Interviewer: How does an antibody grip a surface crowded with acidic and basic side chains, with only small nonpolar patches among them? That is the problem at this site on bis(5'-nucleosyl)-tetraphosphatase (asymmetrical), from Gammaproteobacteria.

The target: MTCVFCAIAAEQLPAERIYEDEHFIVLLDIFPLRPAHVLIVSREHAPFLKDLSSAASEQLLQLAQRMAAALRAAGYGEQGINFLINDGPTSNQHVPHLHLHLIPRRSGDVMPLLWRALTRFLPLARKRIEARLATEAQQLREALRNV

The starting Fv, with heavy (HC) and light (LC) variable domains: VH: DVQLQESGPSLVKPSQTLSLTCSVTGDQVDYRSWSWIRKFPGNRLEYMGYVYISGSARYNPSLKSRISITRDTSKNQYYLDLNSVTTEDTATYYCANAAGVYWGQGTLVTVSA VL: DIVLTQSPATLSVTPGNSVSLSCRASQSIDDFFHWYQQKSHESPRLLIKAASERLSGIPSRFSGSGSGTDFTLSINSVETEDFGMYFCQQVKTSPRTFGGGTKLEIK

Co-folded model of the target and the binder:
């Protein structure tokens, strides 16, 4: 039906918004691969990176740098963060609307990460995940004020 | 539970600046986008603009450079400034969250000499 | 700007009867569309979002339908508390715009 990220941008769907400006909305992925899995979502409906306006393209990496700093200040991804754009259906782009993943990594997380990649859309431990998302959003909002 | 309250003058003279405050309780003003909407006599609604979480704003082009929406996180408030008003700016002004779920009670502002 | 045209401007109805309010957009807005109710001396109240999704606490006698350019709010068995103004709003394109309103009044 309607693109889920366009609906979030139009305030039709609720989302835990960490940050937003005229070009981007920063959310937590509700089906996270890792704790504090962040999405930077374009407000414009741009299916692929090439479709993003010049103004938004120029700001994307700067915002990603700020969000990575906020993640690390909140204790996520101190040893590493994956930055990932799935750009096309064979790269597992499930929603044709640009979003950049920031996935905080930790030593020894490969097997749990593979398990999450296979199971993340199943209704497993939803109450625990939802409670963790609320805590993570609060931590990131506070960290973002200080970076 | 989020609550919004408009405050400011009820009477403004033409050519002056209309300044309103929205006080937010039950949420942090920098956790959401917030908007100003006005209702003219005759029941016409106009979306004036909103301020993003970042603190930047977007405005209805019909108001162009006359409008400013800002916020103060330490007071948990956001503001409307409308410059160079005329009698055609007489309306009830509402603050609301960008989703349109929470609204203030509205404040009537009359522009008259 | 996207223009929303509401019809009729005034709708007189006897409580218990059903009514439909129409809103037409000047270009396609998919389902980026809301319905609001505003009673005398009250703030607008969001009834329906995304053309058809009732908000929590909205009575089931209210329903929304449509997509693209033509949208309908249906009120099944109107109650006395339903009288007032109804506004449509599009949220696809900035600036967000409202329709001119439909007044629902007792016949």
């Amino acid at each position: 039906m309607t693109c889920v990220f366009c609906a979030i941008a139009a305030e039709q769907l609720p989302a835990e918004r960490i940050y937003e400006d005229e070009h981007f909305i920063v959310l937590l992925d509700i089906f996270p691969l890792r704790p504090a899995h962040v999405l930077i979502v374009s407000r414009e409906h741009a299916p692929f990176l090439k479709d993003l306006s010049s103004a938004a393209s120029e700001q994307l990496l700067q915002l990603a740098q700020r969000m990575a700093a906020a993640l690390r200040a909140a204790g996520y991804g101190e040893q590493g963060i994956n930055f990932l754009i799935n750009d096309g259906p064979t790269s597992n782009q499930h929603v044709p609307h640009l979003h950049l993943h920031l996935i905080p990594r930790r030593s020894g997380d490969v097997m749990p990460l593979l398990w999450r990649a296979l199971t993340r859309f199943l209704p497993l431990a939803r109450k625990r995940i939802e409670a963790r998302l609320a805590t993570e959003a609060q931590q990131l909002r506070e960290a973002l004020r200080n970076v | 539970d989020v609550q919004l309250q408009e405050s400011g003058p009820s009477l403004v003279k033409p050519s002056q600046t209309l300044s309103l405050t929205c006080s937010v309780t039950g949420d942090q003003v920098d956790y959401r986008s917030w908007s100003w909407i006005r209702k003219f006599p005759g029941n016409r609604l106009e979306y004036m603009g909103y301020v993003y979480i970042s603190g930047s704003a977007r405005y209805n082009p019909s108001l162009k450079s006359r409008i400013s929406i800002t916020r103060d996180t330490s007071k948990n408030q956001y503001y409307l400034d409308l410059n160079s008003v005329t009698t055609e700016d007489t309306a009830t002004y509402y603050c609301a969250n960008a989703a349109g779920v929470y609204w203030g009670q509205g404040t009537l502002v009359t522009v008259s000499a | 700007d996207i223009v929303l045209t509401q019809s009729p401007a005034t709708l007189s109805v006897t409580p218990g009867n059903s009514v439909s309010l129409s809103c037409r957009a000047s270009q396609s807005i998919d389902d980026f569309f809301h319905w609001y109710q505003q009673k005398s001396h009250e703030s607008p109240r969001l009834l329906i979002k995304a053309a058809s999704e009732r908000l929590s606490g909205i009575p089931s006698r209210f329903s929304g339908s449509g997509s693209g350019t033509d949208f309908t709010l249906s009120i099944n068995s109107v109650e006395t508390e339903d009288f007032g103004m109804y506004f449509c709003q599009q949220v696809k394109t900035s600036p967000r715009t409202f329709g001119g309103g439909t007044k629902l009044e007792i016949k």

Designer: Nothing here is measured in a lab; every structure and effect comes from a model's prediction of the interface. Numbering is sequential along each chain, and residues without HC or LC are the target's. The HC meets the strand around Glu20 and the helix bearing Arg145, while the LC covers the helix around Ala10 and the loop at Gln12. Each step is compared with the reference, the best design so far.

Interviewer: What does LC Phe33→Gly + Val91→Trp, in CDR-L1 and CDR-L3, do?

Designer: It is expected to hurt badly. LC Phe33 grazes Gln12 and LC Val91 rests on Ala10, but the variant has no reliable placement. Glycine may loosen its loop, or tryptophan may crowd the helix.

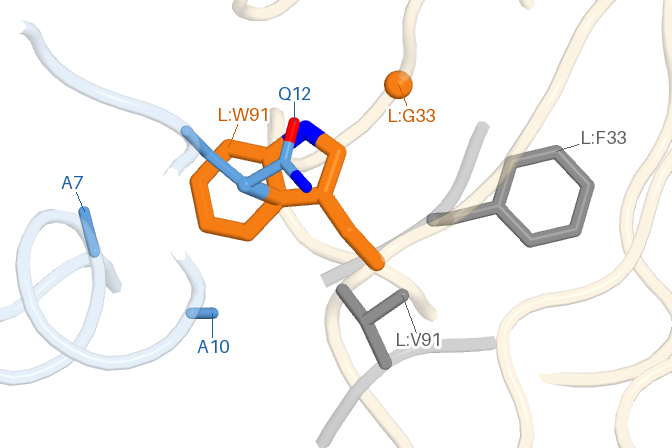
LC Val91→Trp and Phe33→Gly near Ala7, Ala10 and Gln12, with old side chains gray, new ones orange and target residues blue. Dashes in these pictures mark polar contacts in a single prediction; only those that persist from model to model count as bonds in the text.

Interviewer: And HC Ala99→Ser, in CDR-H3?

Designer: Predicted binding stays level. Either side chain only brushes Glu11. HC Tyr31 gains a hydrogen bond to Glu142 without evident benefit, and the starting design remains the reference.

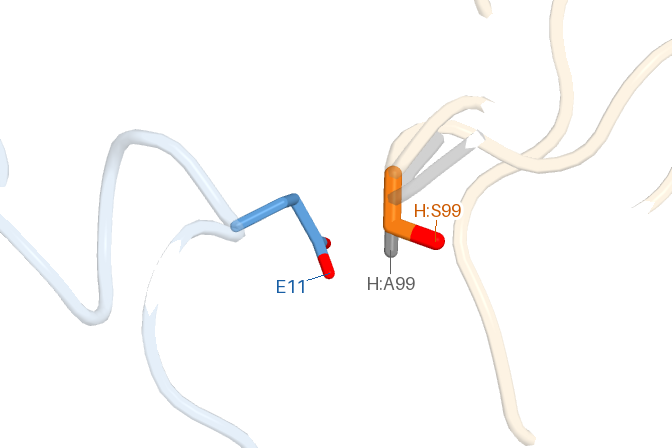
HC Ala99→Ser beside Glu11.

Interviewer: What about HC Asp30→Asn + LC Phe32→Met, in CDR-H1 and CDR-L1?

Designer: That is expected to reduce affinity sharply. HC Asp30 forms a salt bridge with Arg145, and LC Phe32 lies across Thr2, Cys6, Ala7, Ala10 and Gln12. With no dependable pose for the variant, I can only infer that losing the charge, the broad ring or both is costly.

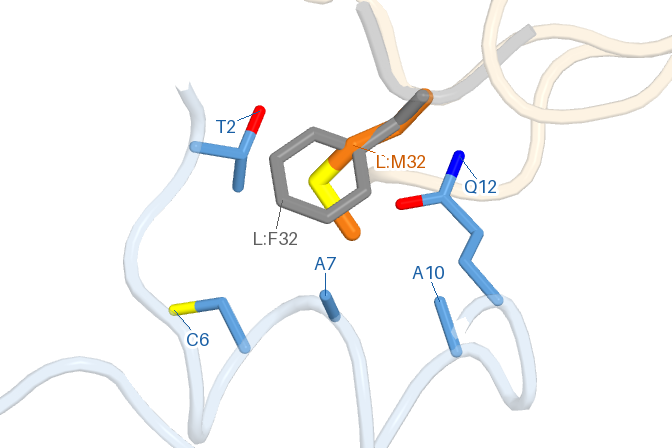
LC Phe32→Met with Thr2, Cys6, Ala7, Ala10 and Gln12.

Interviewer: How does HC Ser33→Tyr + Ser54→Ala, in CDR-H1 and CDR-H2, fare?

Designer: It is predicted to bind far more weakly, and its position is uncertain. HC Ser33 hydrogen-bonds to Glu20, and HC Ser54 to that residue's backbone. Both small hydroxyl side chains go, and tyrosine may be too bulky here.

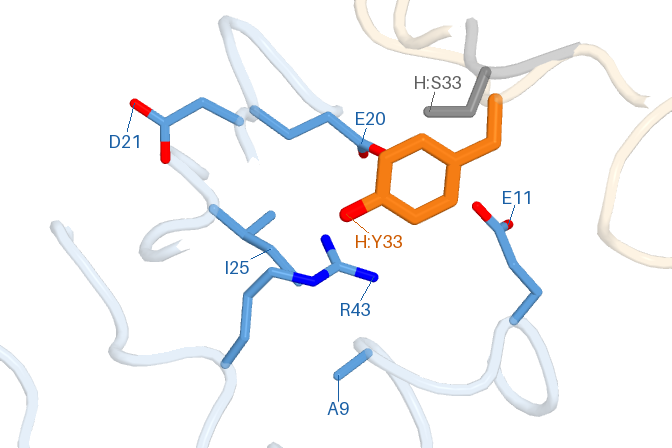
HC Ser33→Tyr laid onto the earlier design's pose, near Glu11, Glu20 and Arg43.

Interviewer: Next is LC Asp31→Asn + Arg96→Pro, in CDR-L1 and CDR-L3.

Designer: Affinity is expected to hold steady, so the reference stands. LC Asn31 keeps the hydrogen bonds to Thr2 and Gln12 but leaves Met1. Proline gives up LC Arg96's bond to the Ala10 backbone, which therefore looks dispensable.

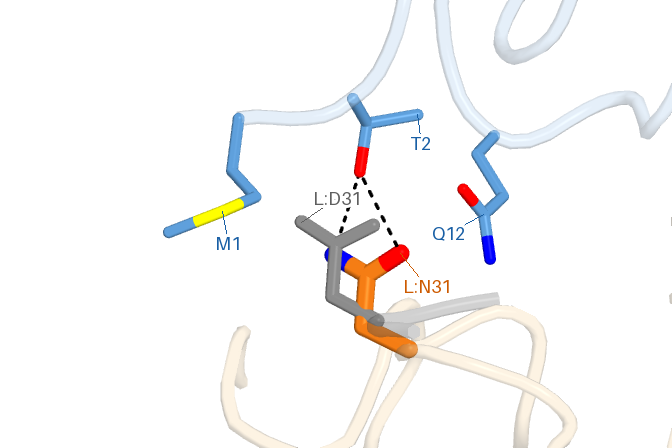
LC Asp31→Asn with Met1, Thr2 and Gln12.

Interviewer: What comes of HC Ser33→His + LC His34→Tyr, in CDR-H1 and CDR-L1?

Designer: The pair is predicted to bind worse. HC His33 keeps the hydrogen bond to Glu20 and adds one to Glu11. LC Tyr34 stays against Gln12 and bonds to the Ala10 backbone. Those gains don't explain the decline, though larger rings may fit awkwardly.

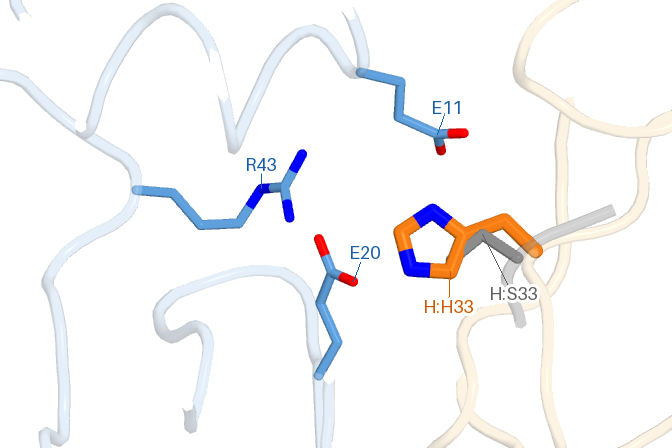
HC Ser33→His with Glu11, Glu20 and Arg43.

Interviewer: And HC Ile53→Lys + Ala99→Lys, in CDR-H2 and CDR-H3?

Designer: They are predicted to diminish binding greatly. HC Ile53 sits against Arg17, Tyr19 and Glu20, while HC Ala99 skims Glu11. No convincing pose emerges. Despite the nearby acids, lysine may be costly to bury, or may be repelled by Arg17.

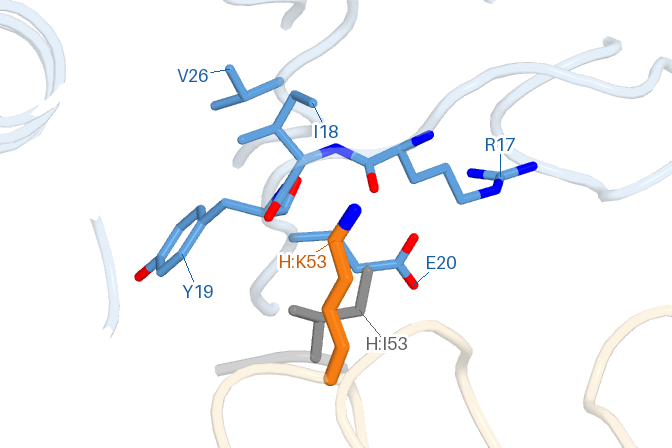
HC Ile53→Lys laid onto the earlier design's pose, near Arg17, Ile18, Tyr19 and Glu20.

Interviewer: What of HC Ser33→Asn + LC Asp30→Glu, in CDR-H1 and CDR-L1?

Designer: This step is expected to help, and it becomes the reference. HC Asn33 hydrogen-bonds to Glu11 as well as Glu20, and LC Glu30 just reaches Thr2, where aspartate had no lasting contact. HC Tyr31 engages Gln138, though HC Arg58 nears the like-charged Arg43. Histidine reached the same glutamates, so the amide's compactness may matter, but neither edit is isolated.

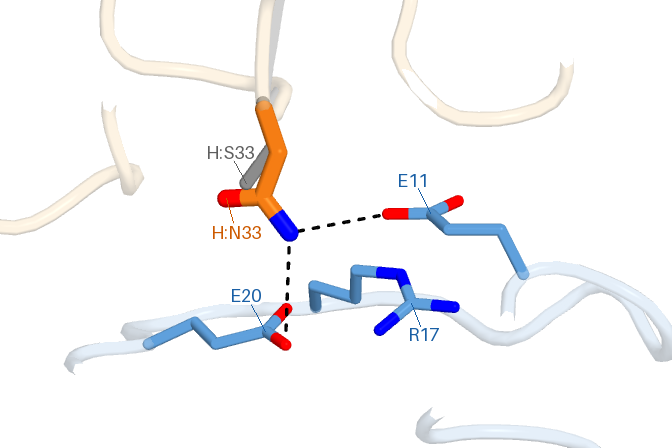
HC Ser33→Asn with Glu11, Arg17 and Glu20.

Interviewer: Then LC Phe32→Pro + Lys49→Gln, in CDR-L1 and the framework?

Designer: That variant is predicted to bind much worse. LC Gln49 preserves lysine's bond to the Gln12 backbone, but LC Pro32 touches only Gln12, abandoning Thr2 and the helix. LC Arg96 also loses Ala10. The missing ring is the likelier cause, plausibly because it covers a nonpolar patch.

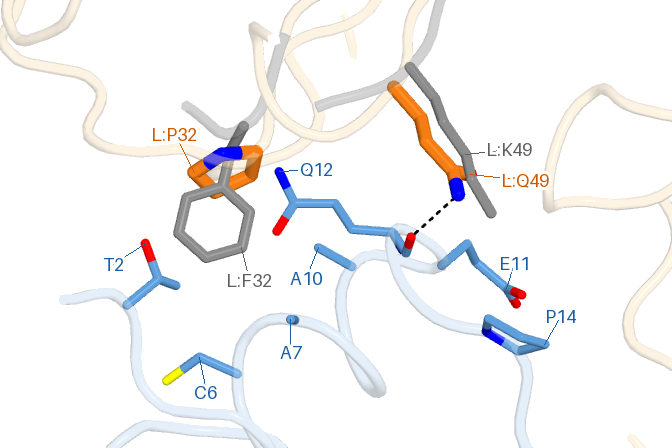
LC Phe32→Pro and Lys49→Gln near Thr2, Cys6, Ala7, Ala10 and Gln12.

Interviewer: How about HC Tyr52→Arg + LC Asp31→Asn, in CDR-H2 and CDR-L1?

Designer: Together they are expected to hurt severely, with no trustworthy pose. HC Tyr52 lies against Glu20, Asp21, Glu22 and Arg43, and LC Asp31 bonds to Thr2 and Gln12. The asparagine was tolerated earlier, so I suspect the arginine, which removes a ring and brings positive charge near Arg43.

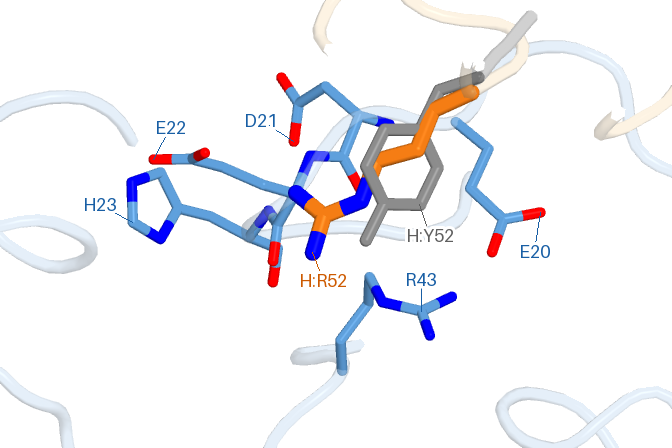
HC Tyr52→Arg laid onto the earlier design's pose, near Glu20, Asp21, Glu22 and Arg43.

Interviewer: What does HC Tyr52→Phe do?

Designer: It is predicted to boost binding, and is carried forward. The ring keeps the same neighbours, while HC Tyr31 loses its packing on Gln138. The contacts don't account for the gain; perhaps the hydroxyl was shielded from water without a good partner.

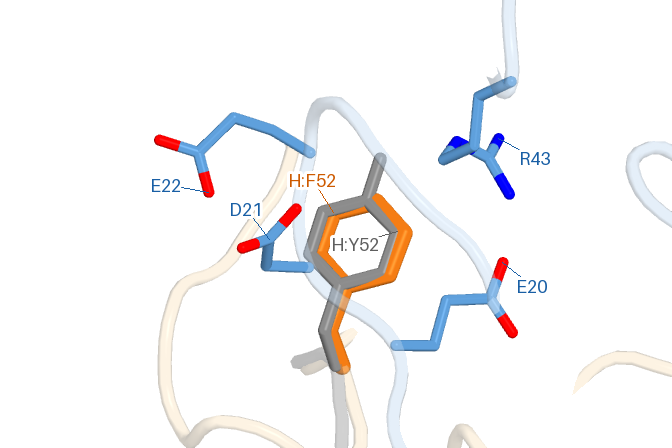
HC Tyr52→Phe with Glu20, Asp21, Glu22 and Arg43.

Interviewer: And HC Ser56→Asn, also in CDR-H2?

Designer: This edit is expected to reduce affinity, so serine stays. Both residues hydrogen-bond to Glu22, and HC Ile53 even gains a backbone bond with Glu20. The contacts leave the loss unexplained.

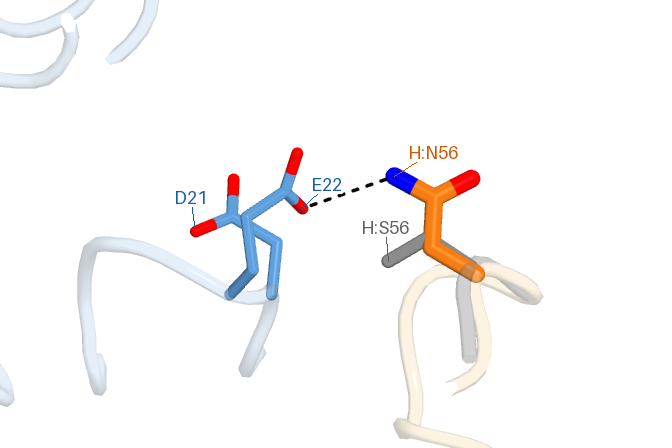
HC Ser56→Asn with Asp21 and Glu22.

Interviewer: What happens with HC Ile53→Met?

Designer: It is predicted to bind about as well as the reference, and is not kept. Methionine retains Arg17, Tyr19 and Glu20, reaches Ile18, and pairs backbone to backbone with Glu20. Either nonpolar side chain seems to suit this strand.

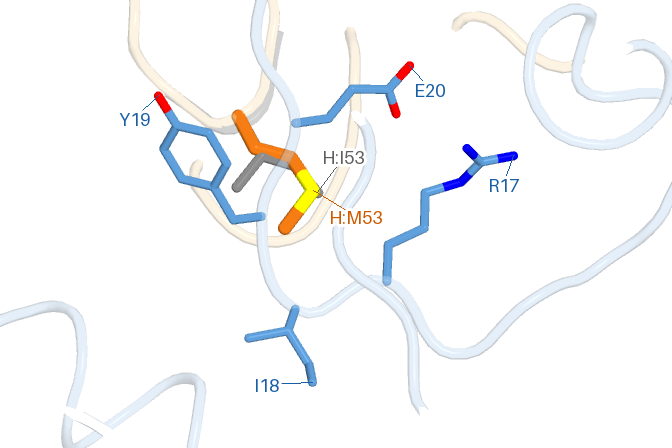
HC Ile53→Met with Arg17, Ile18, Tyr19 and Glu20.

Interviewer: And LC Asp31→Asn alone?

Designer: It is expected neither to help nor to hurt, so the reference is unchanged. Asparagine still bonds to Thr2 and, through backbone, to Gln12. The negative charge appears unnecessary.

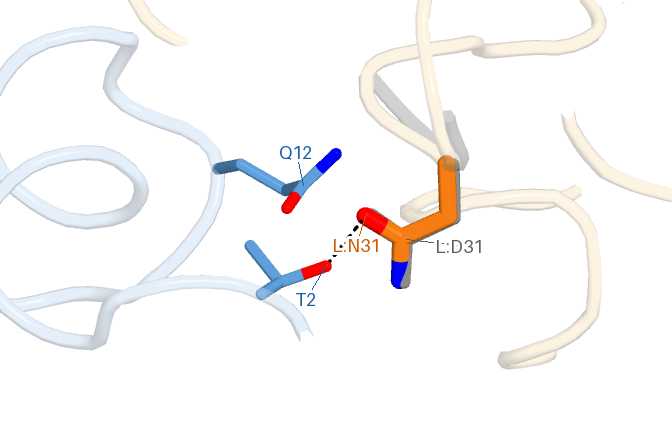
LC Asp31→Asn with Thr2 and Gln12.

Interviewer: What about HC Ile53→Met + Ala98→Tyr, in CDR-H2 and CDR-H3?

Designer: The combination is predicted to bind more tightly and becomes the reference. HC Met53 repeats its earlier contacts, while HC Tyr98 covers Ala10 as well as Glu11, which alanine already touched. Around Gln12, LC Phe33 gains a backbone bond and LC Val91 gains packing, while LC Asp31 and LC Ala50 lose contacts. Methionine alone was neutral, which points to the tyrosine, possibly in concert with it.

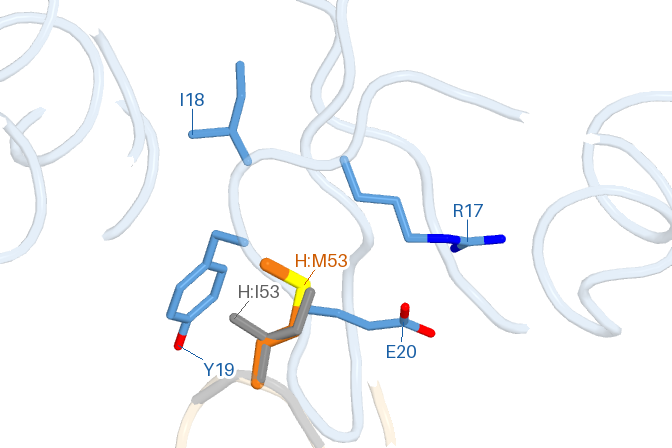
HC Ile53→Met beside Arg17, Ile18, Tyr19 and Glu20.

Interviewer: Which design is best overall?

Designer: That last one, carrying HC Ser33→Asn + Tyr52→Phe + Ile53→Met + Ala98→Tyr and LC Asp30→Glu. It is predicted to bind far better than the start, with a confidently modelled interface.

Its sequences: VH: DVQLQESGPSLVKPSQTLSLTCSVTGDQVDYRNWSWIRKFPGNRLEYMGYVFMSGSARYNPSLKSRISITRDTSKNQYYLDLNSVTTEDTATYYCANYAGVYWGQGTLVTVSA VL: DIVLTQSPATLSVTPGNSVSLSCRASQSIEDFFHWYQQKSHESPRLLIKAASERLSGIPSRFSGSGSGTDFTLSINSVETEDFGMYFCQQVKTSPRTFGGGTKLEIK

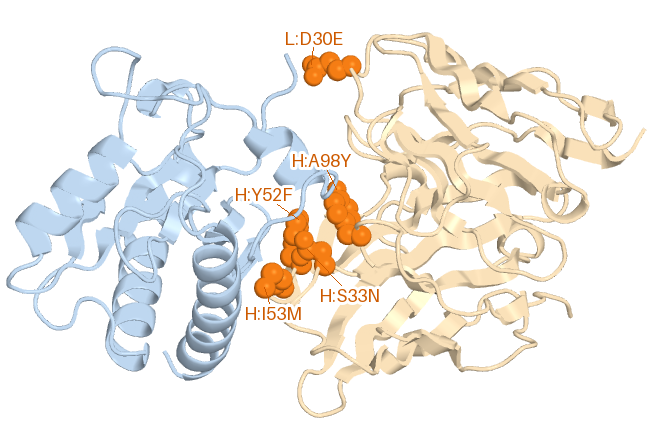
The whole final complex, with the target pale blue, the binder pale orange and side chains that differ from the start as orange spheres.

Interviewer: So what does this target want from a binder?

Designer: The predictions favor aromatic cover beside compact polar groups. They place phenylalanine at HC 52 against Glu20 through Glu22 and Arg43, phenylalanine at LC 32 over the Cys6 to Ala10 patch, and tyrosine at HC 98 over Ala10 and Glu11. HC 53 suits isoleucine or methionine. Asparagine at HC 33 spans Glu11 and Glu20, serines at HC 54 and 56 bond along the strand and adjoining loop, and HC Asp30 pairs with Arg145. LC 31 accepts aspartate or asparagine.

They disfavor asparagine at HC 56 and, on the weaker evidence of paired edits, positive charge at HC 52 or 53, rings at HC 33, and losing the ring at LC 32. Extra hydrogen bonds alone do not reliably improve predicted binding.